# Designing a minibinder for RecX

The target is regulatory protein RecX from a Bacillota bacterium.

Target sequence: MPDDLVEAKGYALNLLSYRPYSVEELRQRLRKKGFTEAATGQVIALMTDYGYLNDEAYARRWIEILLQRRGYGKRRLLQELLSRGIKGSLAESLLEEIPDSAELDRARALARRKVRSLAKSSRPKTYRRLAQYLTRQGFAPDISRKVLEEVLPPRE

Starting binder: MDELRRILLDMWFYFEFDESVERKIDRALDLIDDIMDGDEDVSLDELYEALEDLGESIAEYEKRHGGEDDDR

This is the structural model for those sequences.
């Protein structure tokens, strides 16, 4: 099995030339390629020293993209960061930077667009589908309920 | 379905596309969400068509921005 530090470094530099990685993503790629834990650890330290690995910058870019393109709530953003190897403490710290008012405004925007895309059906069915949608997009129940009452007033 | 969703999201992180491609990624993600929420008005055929449309748009984008001169 290859455990040559020079080969591991070359492989890591090649990967990083195409796109950013989290530390955990790179570690898994080096392990899957067959490099030892010692070589993997040294390469991660080197790439961090070079500035090619930076989990905070990686996570901030993901947050920016996901907010811009999908407008996800904090619960969904957390799930997406964790699945990409970002530590929960870092992910939660970064997500705390998002103001509550901004998250509520995103939920409003998504709900208004979603309700227009739903077939004109009974209000209870539309309410249920919109509630499920807001949960999937990552909004907490209190935010979701407030937005539902604003967009779909309760029936009888 | 989670794996397809992850692939689609990753495309935005790793690539820059024009608005047409990006809109079609959004549509595919919306259809996946609807299917996973049990929306009976959305079919797998509709998702398949959206994915085919996305693939065609990516191919057109690559033709305009690719560096290849051959007849592939």
């Amino acid at each position: 099995m290859p455990d040559d530090l020079v080969e591991a470094k070359g492989y890591a530099l090649n990967l990083l030339s195409y796109r950013p990685y989290s530390v955990e993503e790179l570690r898994q790629r080096l392990r899957k390629k067959g490099f030892t834990e010692a070589a993997t650890g040294q390469v991660i330290a080197l790439m961090t020293d070079y500035g090619y690995l930076n989990d905070e910058a990686y996570a901030r870019r993901w947050i920016e993209i996901l907010l811009q393109r999908r407008g996800y709530g904090k619960r969904r953003l957390l799930q997406e960061l964790l699945s990409r190897g970002i530590k929960g403490s870092l992910a939660e710290s970064l997500l705390e930077e998002i103001p509550d008012s901004a998250e509520l405004d995103r939920a409003r925007a998504l709900a208004r667009r979603k309700v227009r895309s739903l077939a004109k059906s009974s209000r209870p069915k539309t309410y249920r589908r919109l509630a499920q949608y807001l949960t999937r997009q990552g909004f907490a129940p209190d935010i979701s309920r407030k937005v539902l009452e604003e967009v779909l007033p309760p029936r009888e | 379905m989670d794996e397809l969703r992850r692939i689609l999201l990753d495309m935005w992180f790793y690539f820059e596309f024009d608005e047409s491609v990006e809109r079609k990624i959004d549509r595919a993600l919306d259809l996946i969400d609807d299917i996973m929420d049990g929306d009976e008005d959305v079919s797998l055929d509709e998702l398949y068509e959206a994915l085919e449309d996305l693939g065609e748009s990516i191919a057109e984008y690559e033709k305009r921005h690719g560096g290849e001169d051959d007849d592939r």

Every structure and binding outcome here is computed, and none has been measured.

## Trial 1: F13L

Problem: The starting binder is the first template, the design on which edits are made. What does F13L do in its first helix?

Solution: Computed binding holds steady, and the template keeps F13. The ring lies against target P20, Y58, R61, W62 and I65. Leucine keeps only P20 and W62 of these, but adds target R19, and neighbouring binder residues find contacts that may compensate.

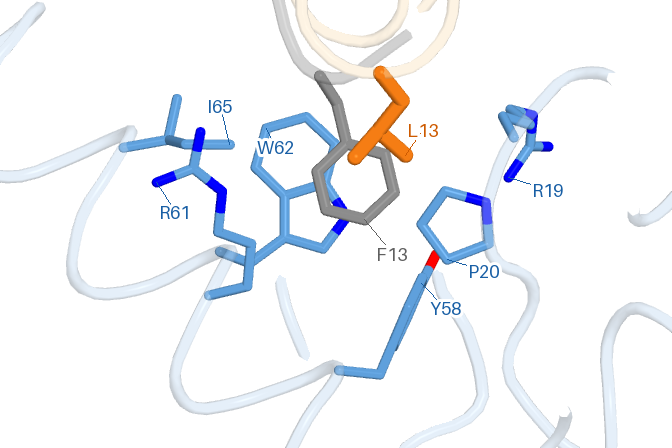
F13L, with the old side chain gray, the new one orange, and target R19, P20, Y58, R61, W62 and I65 blue. Throughout, dashed lines are the polar contacts of just the one model drawn; the text goes by what most predictions agree on, which may be fewer bonds.

## Trial 2: R6H

Problem: Does R6H, which removes a positive charge from helix 1, matter?

Solution: Predicted binding hardly moves, so R6 stays. Histidine gives up a salt bridge to target E25 and hydrogen bonds to S83, but rests on S83 and R84. Relief from a like charge beside target R84 may offset the loss.

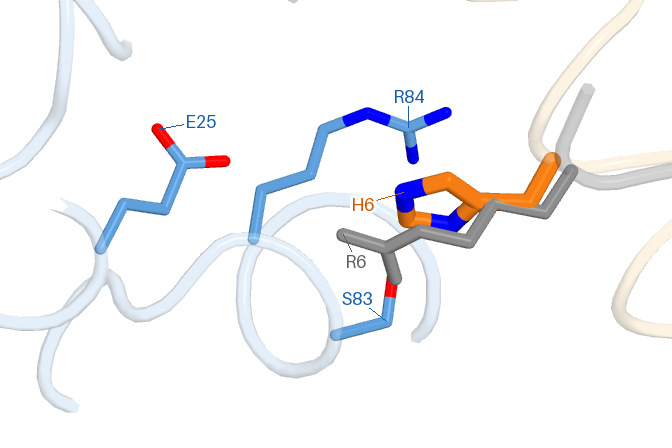
R6H beside target E25, S83 and R84.

## Trial 3: D33Y

Problem: What happens when D33Y replaces an acid in helix 2 with a ring?

Solution: Computed binding falls sharply, and the edit is dropped. Aspartate forms a salt bridge with target R70 and a hydrogen bond with Q137. Tyrosine instead hydrogen-bonds to target Y72 and lies against R76 and R136, apparently a poor substitute for negative charge among these arginines.

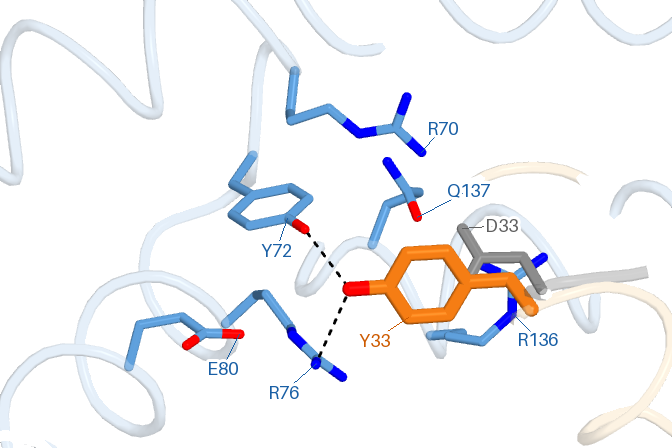
D33Y among target R70, Y72, R76, R136 and Q137.

## Trial 4: W12Y

Problem: How does the smaller ring of W12Y fare in helix 1?

Solution: The design is predicted to bind more tightly and becomes the template. Tyrosine keeps tryptophan's contacts with target R69 and R70 and adds I65. Binder L9 also reaches target R70, and binder Y14 hydrogen-bonds to target Y58, suggesting that the helix seats better.

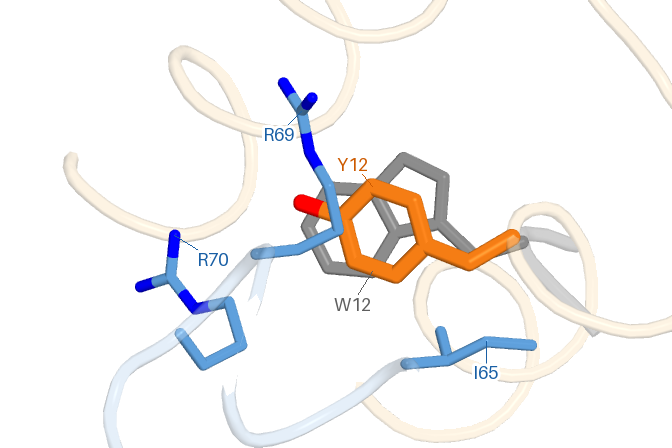
W12Y against target I65, R69 and R70.

## Trial 5: D37A

Problem: What follows when D37A trims an acid at the end of helix 2?

Solution: The model finds binding about as likely, and the template stands. Alanine still touches target R136 but cannot form aspartate's salt bridge with it, so that bridge seems to contribute little overall.

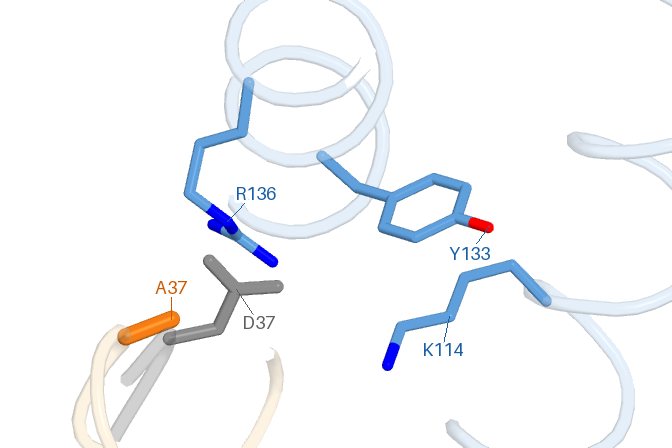
D37A near target K114, Y133 and R136.

## Trial 6: Y12F

Problem: Y12F removes the hydroxyl from the new helix 1 tyrosine. Does it make a difference?

Solution: Computed binding stays level, and Y12 remains. Phenylalanine loses contact with target R70 but still sits against I65 and R69, suggesting that the hydroxyl is dispensable.

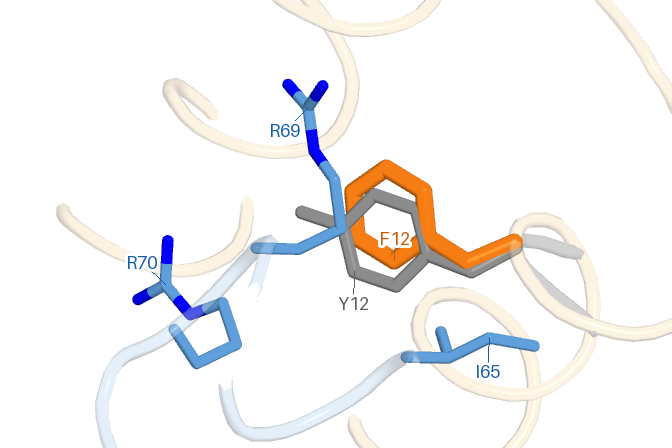
Y12F beside target I65, R69 and R70.

## Trial 7: L29R

Problem: What does the long, charged side chain of L29R do in helix 2?

Solution: It is predicted to impair binding severely and is discarded. Leucine rests against target R70. Arginine keeps that contact and hydrogen-bonds to target Y72, but brings positive charge close to R70 and R76. Repulsion probably outweighs the new bond.

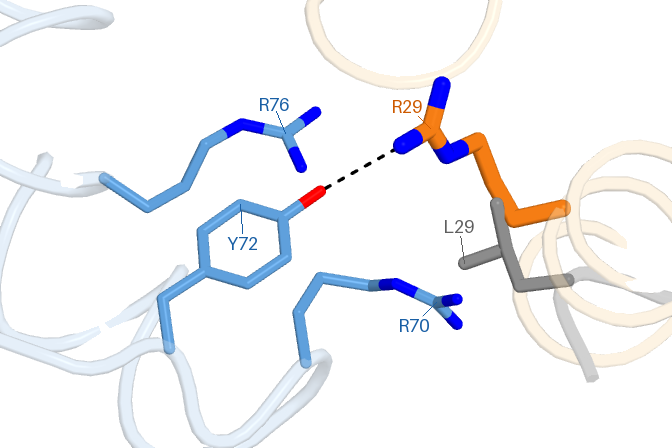
L29R among target R70, Y72 and R76.

## Trial 8: L29K

Problem: How does lysine fare at the same position, in L29K?

Solution: Computed binding goes down, though less steeply, so L29 stays. Lysine touches target R70 and places its charge near R76, again suggesting repulsion. Both edits at this position also cost binder Y14 its hydrogen bond to target R19.

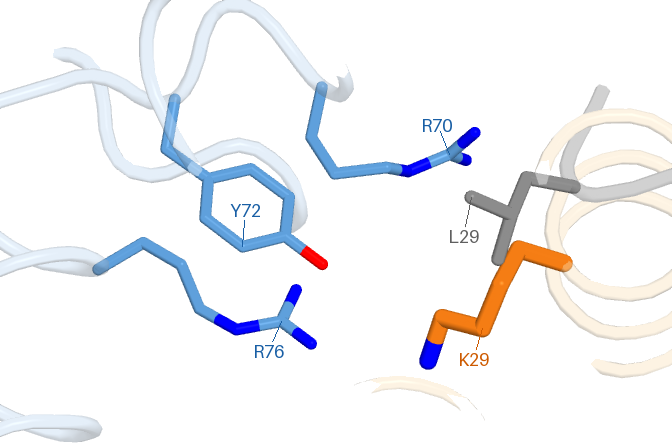
L29K with target R70, Y72 and R76.

## Trial 9: D39L

Problem: D39L puts a hydrophobic residue in the loop after helix 2. What results?

Solution: Predicted binding is much the same, and the template keeps D39. A salt bridge with target R129 gives way to nonpolar contact with target L118, apparently an even exchange.

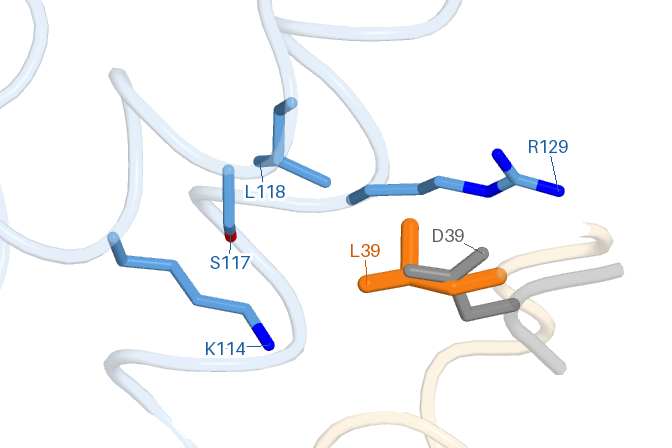
D39L near target K114, S117, L118 and R129.

## Trial 10: D37N

Problem: What if D37N turns the acid ending helix 2 into an amide?

Solution: Binding becomes more likely, by the model, and D37N joins W12Y in the template. The salt bridge to target R136 goes. Asparagine instead nestles against target Q132 and Y133, hydrogen-bonding to Q132 and the backbones of R129 and Y133. Binder D39 meanwhile switches its salt bridge from target R129 to K114.

An amide can donate hydrogen bonds as well as accept them. Since alanine removes the same charge without benefit, the new bonds are the likelier source of the gain.

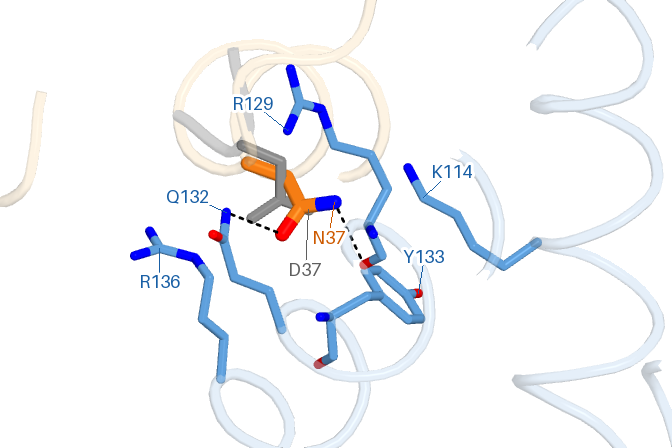
D37N among target K114, R129, Q132, Y133 and R136.

## Trial 11: Y14F

Problem: What comes of removing a helix 1 hydroxyl with Y14F?

Solution: There is little change in computed binding, so Y14 stays. Hydrogen bonds to target R19 and Y58 disappear, while phenylalanine lies against R19, P20, Y58 and W62. Broader packing may make up for the lost bonds.

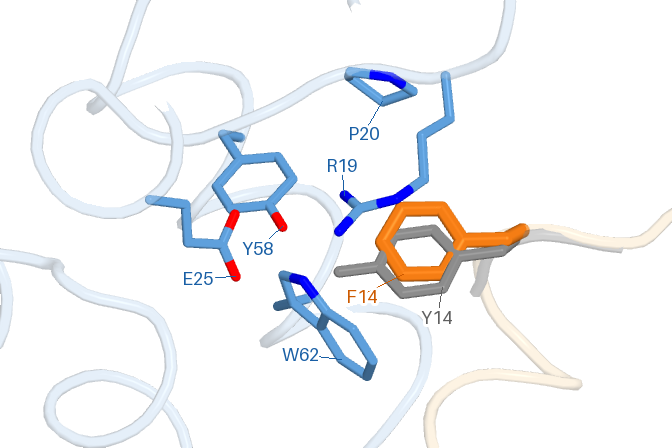
Y14F beside target R19, P20, Y58 and W62.

## Trial 12: Y48R

Problem: Does adding positive charge to helix 3 through Y48R have an effect?

Solution: The design is predicted to bind about equally well, and the template is unchanged. Neither residue makes lasting contact with the target, which may explain why this charge is tolerated.

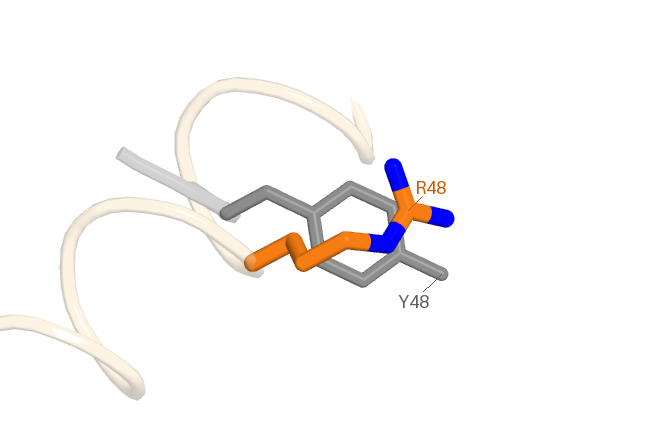
Y48R, with no target residue near enough to draw.

## Trial 13: D26E

Problem: D26E lengthens a helix 2 acid by one carbon. How does the design respond?

Solution: It is predicted to bind far more weakly, so D26 stays. Aspartate forms a salt bridge with target R69, whereas glutamate leans on R69 and pairs with R70. Binder Y12 loses contact with target R70, and binder N37 loses a backbone hydrogen bond to target Q132. The extra reach may disturb the fit, though these shifts do not fully explain so large a drop.

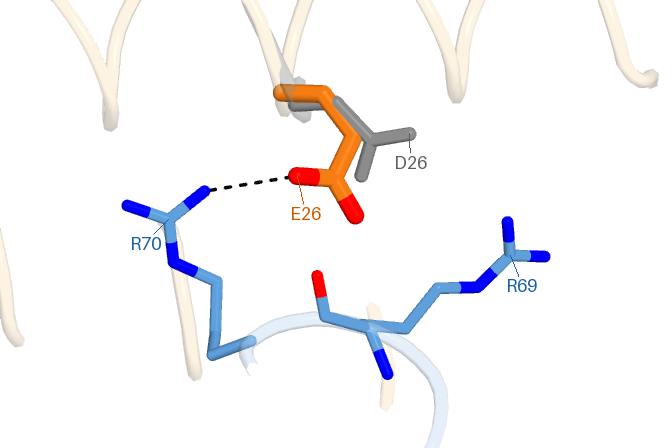
D26E beside target R69 and R70.

## Trial 14: D70Y

Problem: What does D70Y do in the binder's C-terminal tail?

Solution: Computed binding is essentially unchanged, and the edit is left out. Neither side chain engages the target steadily, although binder D39 regains a salt bridge with target R129.

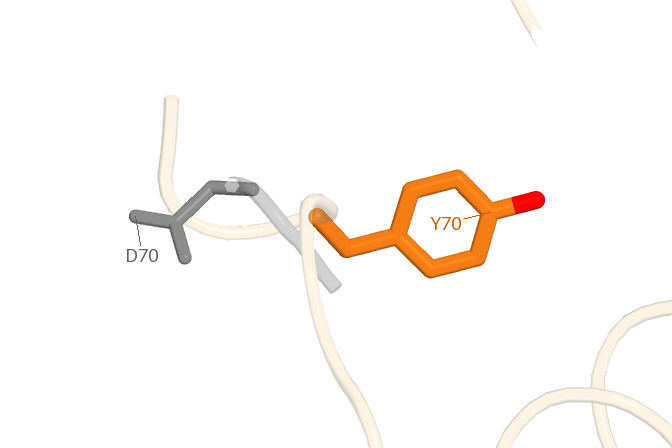
D70Y, with the old binder laid onto the new pose and no target residue near enough to draw.

## Trial 15: L9F

Problem: L9F enlarges a hydrophobic side chain in helix 1. What follows?

Solution: By the model, the design is much less likely to bind, and L9 remains. Leucine touches target R70, while phenylalanine also reaches W62, L66, Y72 and E80. However, binder D10 loses contact with target W62, and binder Y12 with target R70. The ring may gain its contacts by crowding out its neighbours.

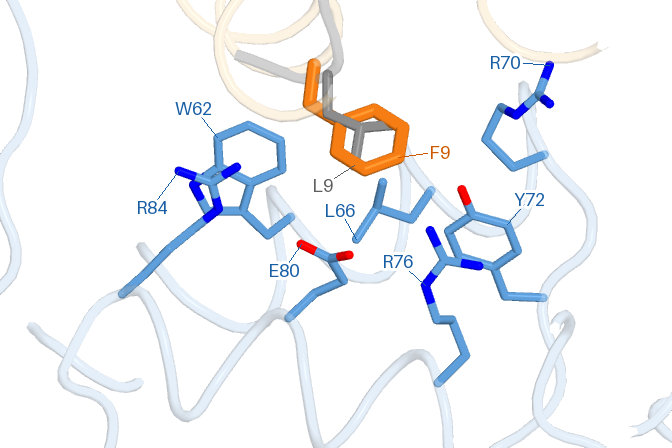
L9F among target W62, L66, R70, Y72 and E80.

## Trial 16: Y12E

Problem: What happens when Y12E offers target R69 and R70 an acid from helix 1?

Solution: Computed binding drops steeply, and the template keeps Y12. Glutamate forms a salt bridge with target R69 but gives up the ring's contacts with I65 and R70. Tryptophan, tyrosine and phenylalanine all fare better, suggesting that a broad aromatic surface matters more here than charge pairing.

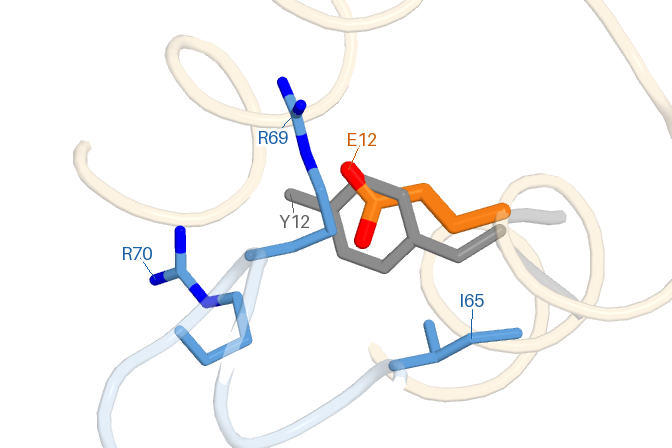
Y12E beside target I65, R69 and R70.

## Trial 17: D69P

Problem: Does restricting the tail's backbone with D69P alter anything?

Solution: Predicted binding stays where it is, as does the template. Neither residue has a stable partner on the target, and contacts elsewhere are unchanged.

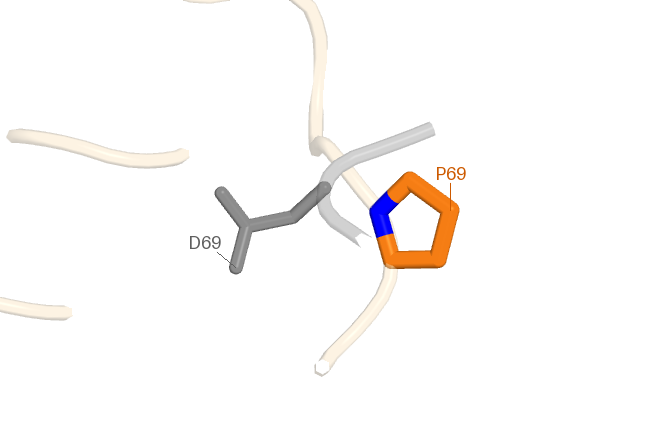
D69P, with no target residue close enough to show.

## Trial 18: D39W

Problem: How does the loop after helix 2 take the large ring of D39W?

Solution: The edit is predicted to impair binding and is not kept. Tryptophan trades the salt bridge with target K114 for packing against K114, L118 and R129 and a hydrogen bond to Q132. Binder N37 loses its bonds to the backbones of target R129 and Y133. Leucine is tolerated here on the earlier template, so bulk that unsettles N37 may matter more than lost charge.

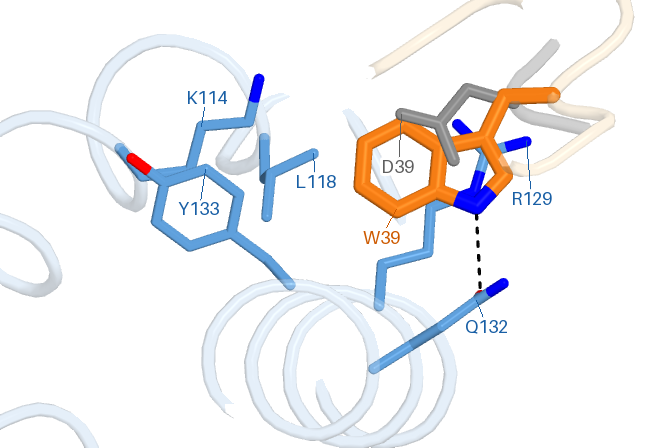
D39W near target K114, L118, R129, Q132 and Y133, with the old binder laid onto the new pose.

## Trial 19: D34S

Problem: What if D34S swaps a helix 2 acid for a small, neutral side chain?

Solution: The model sees little difference in binding, and D34 stays. A hydrogen bond to target K114 replaces the salt bridge with it and seems to serve about as well.

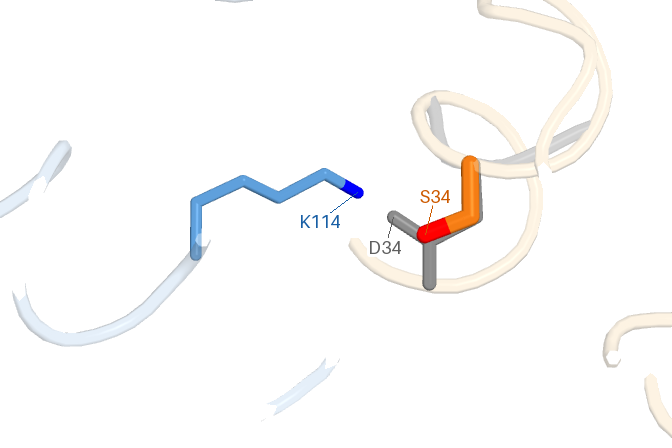
D34S beside target K114.

## What the predictions favor

The best design carries W12Y/D37N. Its interface is modelled with confidence, and it is predicted to be far more likely to bind than the starting binder.

Final sequence: MDELRRILLDMYFYFEFDESVERKIDRALDLIDDIMNGDEDVSLDELYEALEDLGESIAEYEKRHGGEDDDR

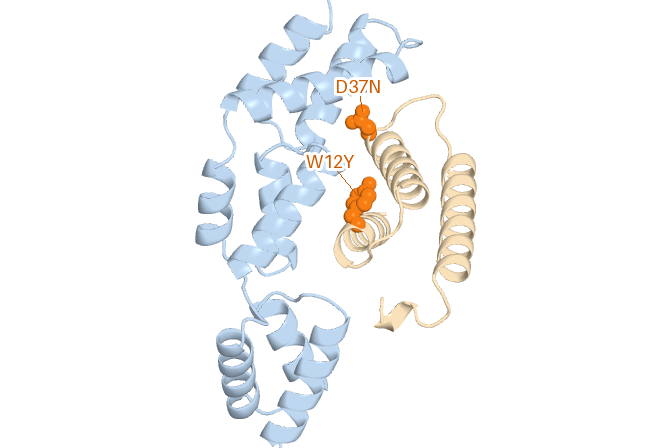
The final complex, with the target pale blue, the binder pale orange and the W12Y/D37N side chains as orange spheres.

On binder helix 1, the predictions favor a single aromatic ring at position 12, against target I65 and R69, and leucine over phenylalanine at position 9. Binder F13 and Y14 cover the target patch around R19, P20, Y58 and W62, and tolerate leucine and phenylalanine respectively.

On helix 2, binder D26, D30 and D33 pair with target R69 and R70, beside the uncharged binder L29, though D30 is untested. Position 37 does best with an amide that can hydrogen-bond to the target backbone. Binder positions 6 and 34 allow some latitude, and the edits away from the interface make little difference.

The predictions argue against positive charge at binder position 29, a longer acid at 26, an acid at 12, and bulky rings at 9, 33 or 39. Each of those edits creates new contacts yet lowers computed binding, so a new contact is best weighed against whatever it displaces.